# Side-chain recognition between a nanobody and an FeS cluster biogenesis protein

The target is an FeS cluster biogenesis domain-containing protein from Bacillaceae.

Target sequence: MTFSITSAAANLYKDIELGAKEGLRFFVKYAGSGDSGGFSLGVTPAVPDENDYIQEVEGLRFFVKSEESWFAEDMKLDYDEKTDYFSCQIPGLA

The binder is a 120-residue nanobody, starting from this sequence: EVQLVESGGGVVQPGGSLRLSCAASGFEFRLYAMSWVRQAPGKGPEWVSSIEAIGGETLYADSVKGRFTISRDNSKNTLYLQMNSLRPEDTALYYCAKESLSRPGIYDYSSQGTLVTVSS

In silico complex, binder last:
Amino acid sequence: MTFSITSAAANLYKDIELGAKEGLRFFVKYAGSGDSGGFSLGVTPAVPDENDYIQEVEGLRFFVKSEESWFAEDMKLDYDEKTDYFSCQIPGLA
Amino acid sequence: EVQLVESGGGVVQPGGSLRLSCAASGFEFRLYAMSWVRQAPGKGPEWVSSIEAIGGETLYADSVKGRFTISRDNSKNTLYLQMNSLRPEDTALYYCAKESLSRPGIYDYSSQGTLVTVSS
């Protein structure tokens, strides 16, 4: 399982206050009934476990919980500074 | 200090349109999901619409789908609500809200509200 986040996207989070052991956890937000409609990606501070999938970018630990890795396979986050647009590719939710 | 300041409310006839704005400051706006909430006289708060930070997905209450459009301009730190085909039941105090990063689904700041009145 692999996912990626570009330095441009990671840098948006550099001023978020984190505890010494905290990283930034990706998770799926559901809207409505929880079937195929209304999914989006969320990010929240949390402490990773030893089995979680971690990418360290720009000094920040971005991670996906081991039991939730199904959505993050080949996931890619980017931030386009020219258009000020925060984008993601989430093949697992397509 | 987090501040959310809304504008654009007013009096409009049924079938009319208004555009609400919510200017944000004191936080990195582009990282947070934002919502519009309304409160009709004598009633509790009603969620109207949300826009996600990542990917920009929009969500609407059934009562406003097809009539209202939420949008954001991250370069101006501004959230918008375009309200078309307004009905008397849309009359309410409208305010914007910022989702907490640490507690997803929880709003930690709200604006004071702008009154929208739809009447003949």

The site consists mostly of strands, with a helix and loops alongside. It mixes nonpolar target residues such as L12, F27, L41 and F86 with the charged D15, K29 and D84. Numbering is sequential along each chain and follows no antibody scheme. All structures and binding effects here are computed rather than measured, and may be mistaken.

## 1. E28S

The E28S variant's predicted grip on the target is far tighter than the starting design's. In CDR1, the first binding loop, E28 only grazes target L12, and serine makes no lasting contact. The contacts do not explain the gain, though removing a negative charge may ease repulsion from this acidic target. This variant becomes the working design.

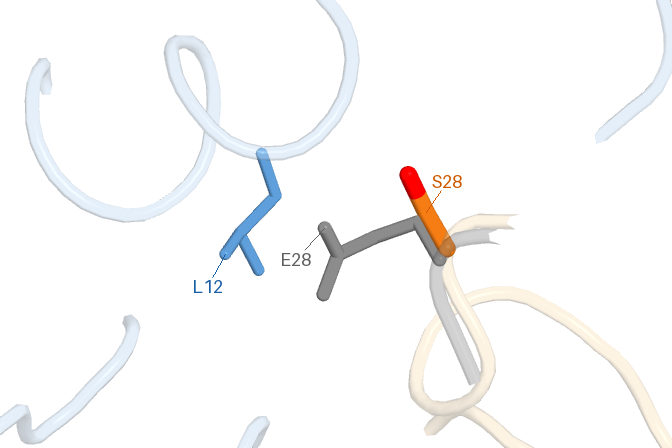
E28S beside target L12, with the old side chain gray, the new one orange and target residues blue. The close-ups each come from a single predicted structure, whose polar contacts are dashed; some don't hold up in repeat predictions, and the text doesn't count them.

## 2. G55K

Once G55K is in the sequence, affinity is expected to be much lower. G55, in CDR2, forms a backbone-to-backbone hydrogen bond with target F86, whereas the lysine variant cannot be placed reliably. A charged side chain may be unwelcome beside this largely nonpolar patch. The working design is unchanged.

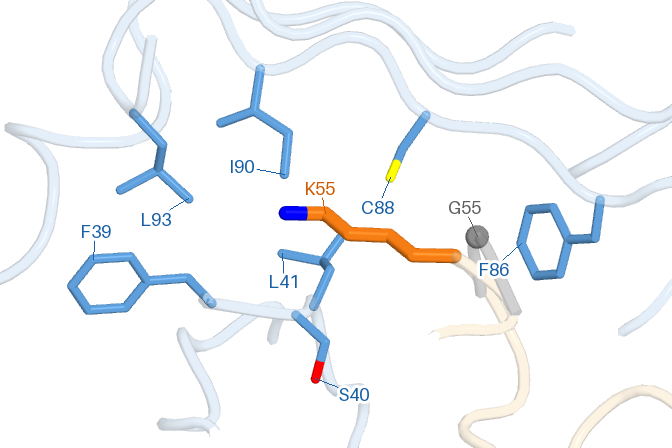
G55K laid onto the earlier pose, with target F39, S40, L41, F86, C88, I90 and L93.

## 3. S102L

Per the model, S102L probably lowers affinity. This CDR3 serine brushes target T44 and P45. Leucine packs against P45, but its neighbor L101 loses contact with target V43, suggesting that the new contact displaces a more useful one. Serine stays.

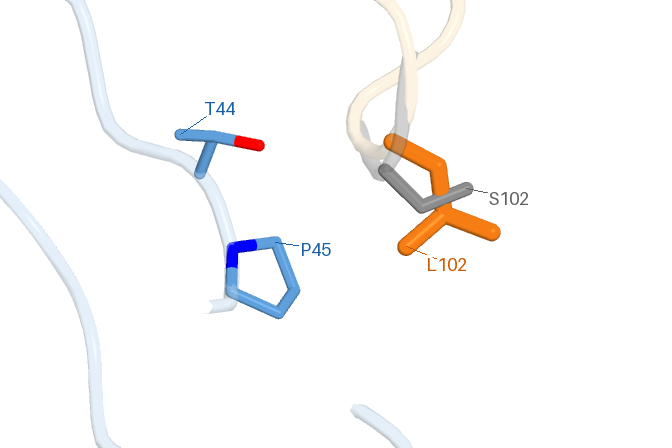
S102L with target T44 and P45.

## 4. R103P

The R103P variant's modelled grip is looser than before. R103 lightly touches target T44, while proline has no stable partner. Contact with target P45 passes from binder L101 to S102, so proline's constrained backbone may reshape CDR3 at L101's expense. The mutation is set aside.

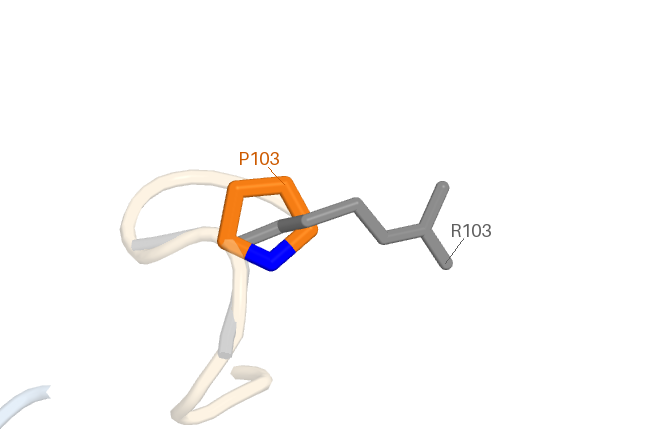
R103P, with no target residue near enough to be drawn.

## 5. L59H

With L59H in place, predicted affinity is higher. Position 59 lies on the strand leaving CDR2, and both leucine and histidine rest against target A31, so the contacts leave the gain unexplained. H59 enters the working design.

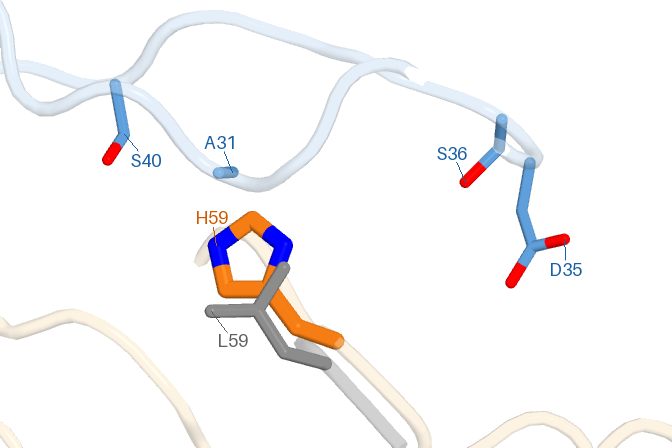
L59H with target A31, D35, S36 and S40.

## 6. L31F

According to the model, L31F probably reduces affinity sharply. Binder L31, in CDR1, nestles against target L12, Y13 and I16, but phenylalanine yields no dependable pose. Both side chains are hydrophobic, which points to the larger, rigid ring as the difficulty. Leucine is retained.

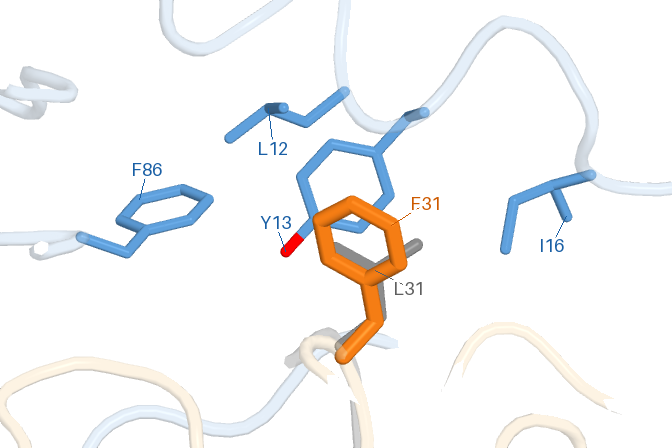
L31F with target L12, Y13, I16 and F86.

## 7. I54V

The I54V variant is predicted to hold the target more loosely. From CDR2, I54 reaches target L41, V43, L77, F86 and C88. Valine, one carbon smaller, loses V43 and L77 and presumably fills this hydrophobic pocket less well. Isoleucine stays.

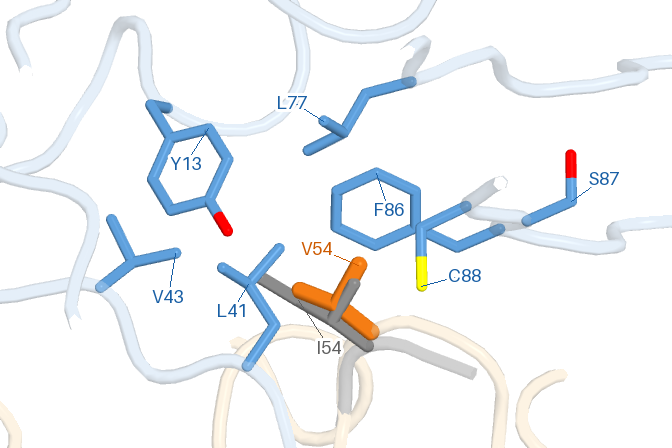
I54V with target Y13, L41, V43, L77, F86, S87 and C88.

## 8. L101N

Once L101N is introduced, computed affinity is far lower. L101 lies against target I16, V43 and P45, and its backbone hydrogen-bonds to target T44. The asparagine variant has no reliable pose, plausibly because a polar amide is a poor substitute among these nonpolar groups. The working design keeps leucine.

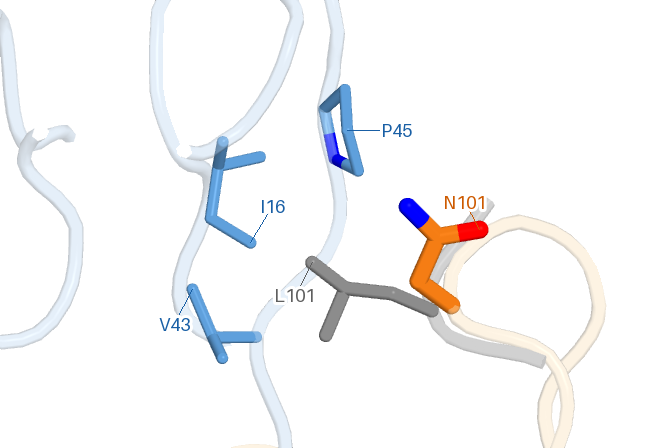
L101N laid onto the earlier pose, with target I16, V43 and P45.

## 9. L31W

Per the model, L31W probably weakens binding greatly. Leucine's contacts with target L12, Y13 and I16 disappear as the pose shifts, and tryptophan merely skims target G32. Binder R30 also loses its salt bridge to target D84, while E52 and I54 lose packing against target K29 and L77, respectively. As with phenylalanine, the ring seems too bulky for leucine's niche. L31 remains.

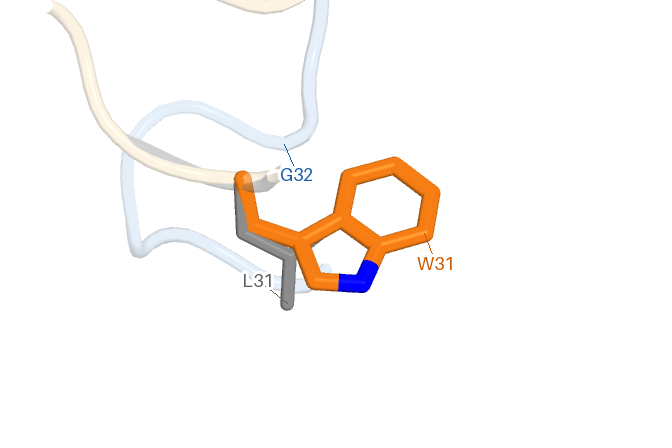
L31W near target G32, with the old binder laid onto the new pose.

## 10. H59I

The H59I variant's predicted grip is looser than the working design's. Isoleucine meets target A31 as histidine does, but a salt bridge between binder K65 and target D35 is lost. The cost may therefore be indirect, arising from how this flank of the nanobody sits. Histidine stays.

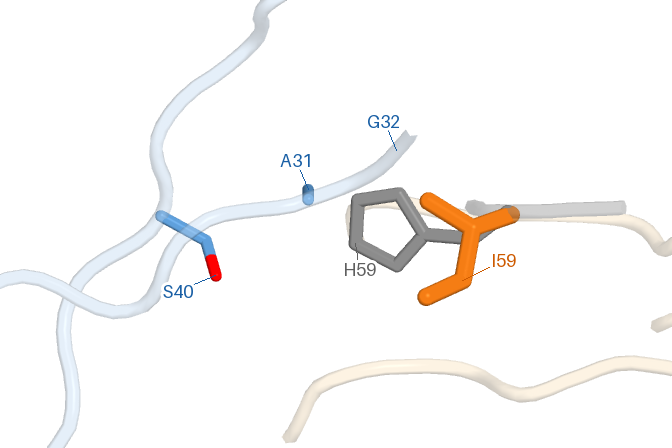
H59I with target A31, G32 and S40.

## 11. R30H

With R30H in the sequence, affinity is expected to fall steeply. R30, in CDR1, packs against target L12 and Y79, hydrogen-bonds to Y79 and forms a salt bridge with target D84. Histidine keeps only the L12 contact. Being shorter and mostly uncharged, it likely lacks both the reach and the charge for the rest. Arginine is kept.

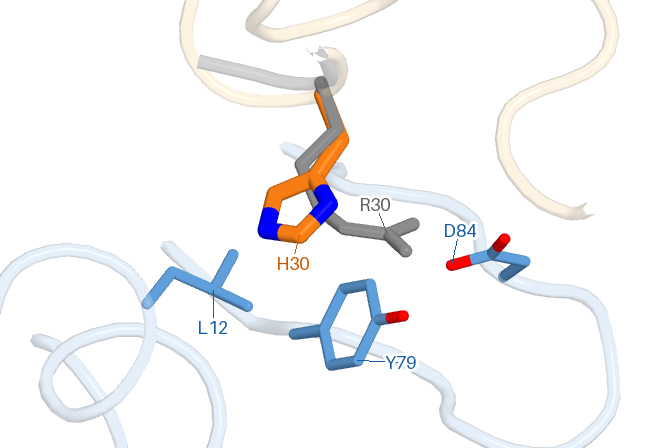
R30H with target L12, Y79 and D84.

## 12. G55I

The model indicates that G55I probably boosts affinity. Glycine's backbone hydrogen bonds to target Y85 and F86 give way to isoleucine packing against target S40 and L41. Elsewhere, binder S28 gains a hydrogen bond to target D15, L31 reaches target F86 and N74 meets target D84, although I54 loses target L77.

The new contacts apparently outweigh those surrendered. The contrast with lysine suggests that this position has room for a side chain, provided it is nonpolar. I55 joins the working design.

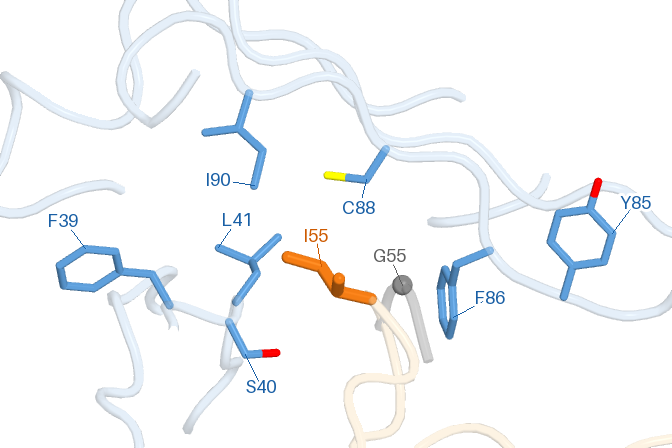
G55I with target F39, S40, L41, Y85, F86, C88 and I90.

## 13. E52Y

The E52Y variant's computed grip is far looser than before. At this CDR2 position, glutamate and tyrosine both lie against target K29 and S40, but only glutamate forms a salt bridge with K29. Because the packing survives, the missing charge pair is the likely cause. E52 stays.

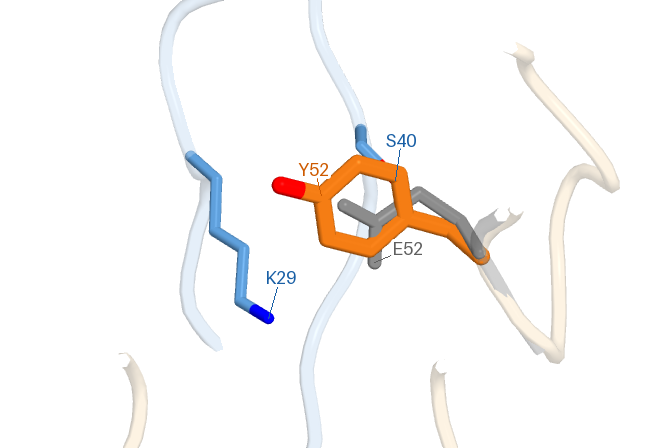
E52Y with target K29 and S40.

## 14. P104W

Once P104W is present, predicted affinity is much lower. Proline sits against target F27 and T44; tryptophan keeps F27 but trades T44 for K29. Binder L101 meanwhile loses target V43 and P45. The large ring, or the loss of proline's rigidity, may unseat this part of CDR3. Proline is retained.

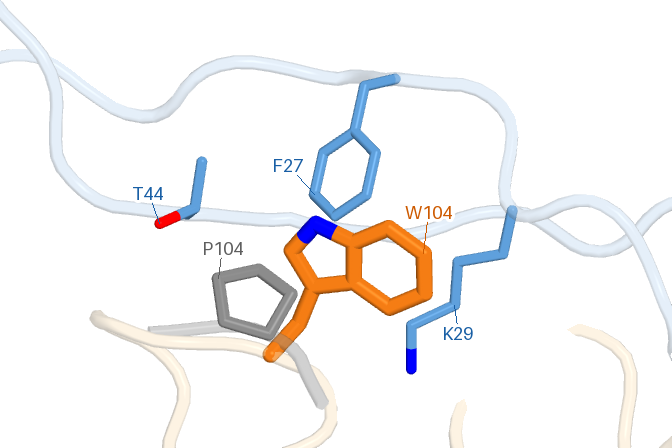
P104W with target F27, K29 and T44.

## 15. I54T

Per the model, I54T probably lowers affinity. Threonine preserves isoleucine's contacts with target L41 and F86 and adds a hydrogen bond to the L41 backbone, but loses target C88. The bond evidently does not repay the lost hydrophobic bulk, consistent with the valine result. I54 remains.

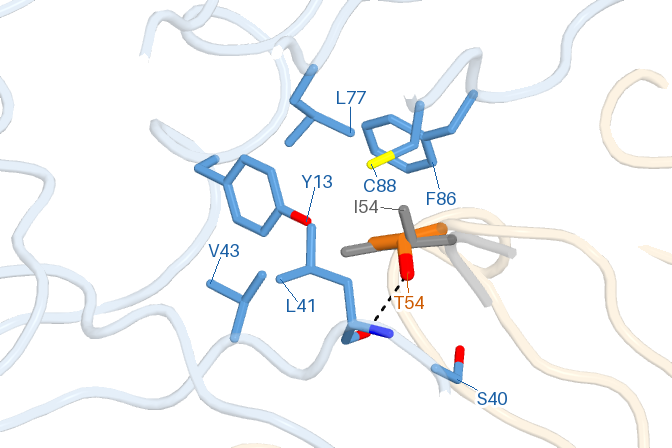
I54T with target Y13, S40, L41, V43, L77, F86 and C88.

## 16. H59L

The H59L variant's predicted grip is about as tight as before. Either residue contacts target A31, and with leucine restored, binder I55 also reaches target I90. Histidine's earlier advantage does not recur now that I55 is present, so it may depend on context. The working design keeps H59.

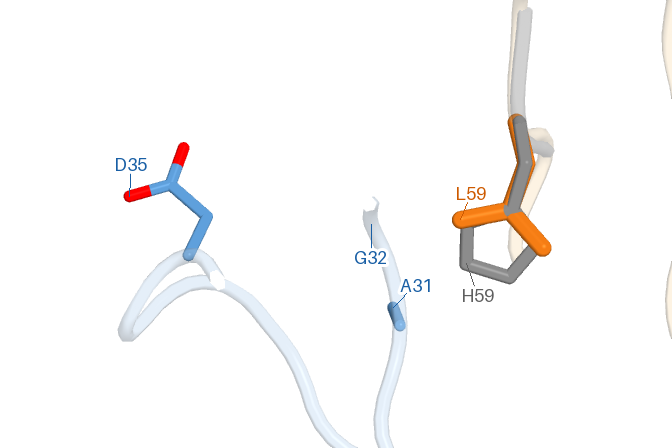
H59L with target A31, G32 and D35.

## 17. Y32R

With Y32R in place, modelled affinity is far lower. Y32, in CDR1, only grazes target I16, and arginine finds no steady partner. However, binder S28 loses its hydrogen bond to target D15, and L101 loses target V43. Tyrosine may thus support the binding loops despite contributing little direct contact. The mutation is not carried forward.

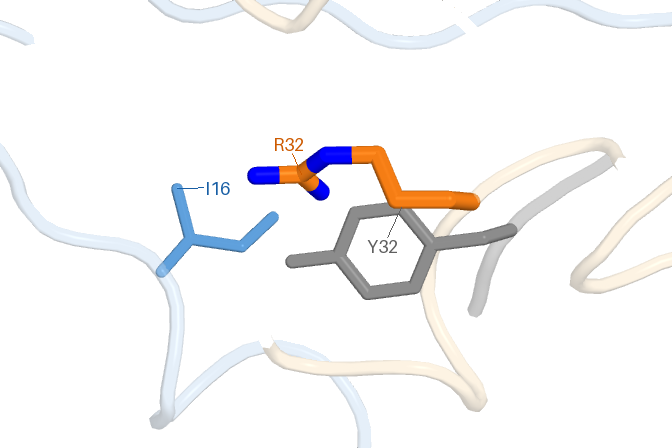
Y32R with target I16.

## What the target wants from a binder

The best design of the series carries E28S, G55I and L59H. It is predicted to bind far better than the start, and its interface is modelled with confidence.

Final sequence: EVQLVESGGGVVQPGGSLRLSCAASGFSFRLYAMSWVRQAPGKGPEWVSSIEAIIGETHYADSVKGRFTISRDNSKNTLYLQMNSLRPEDTALYYCAKESLSRPGIYDYSSQGTLVTVSS

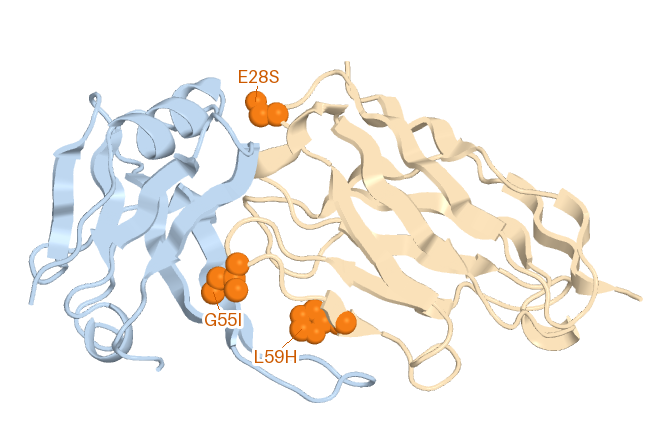
The final complex, with the target pale blue, the binder pale orange and the side chains that differ from the start as orange spheres.

The predictions favor aliphatic side chains of well-matched size on all three binding loops. Binder L31 fits against target L12, Y13, I16 and F86; I54 against L41, F86 and C88; and L101 against I16, V43 and P45. Binder I55 extends the packing to target S40 and L41, and P104 covers target F27 and T44.

Around these contacts, they favor complementary charges: arginine at binder position 30 for target D84, and glutamate at 52 for target K29, which also pairs with binder E99. In the binder, serine is preferred to glutamate at 28 and tyrosine to arginine at 32, while histidine and leucine serve about equally at 59 once I55 is present.

The predictions disfavor aromatic rings at binder positions 31 and 104, smaller or polar residues at 54, asparagine at 101, lysine at 55, and loss of the salt bridges at 30 and 52. They also disfavor mutations at 102 and 103 that cost L101 its packing, even when a new contact appears nearby.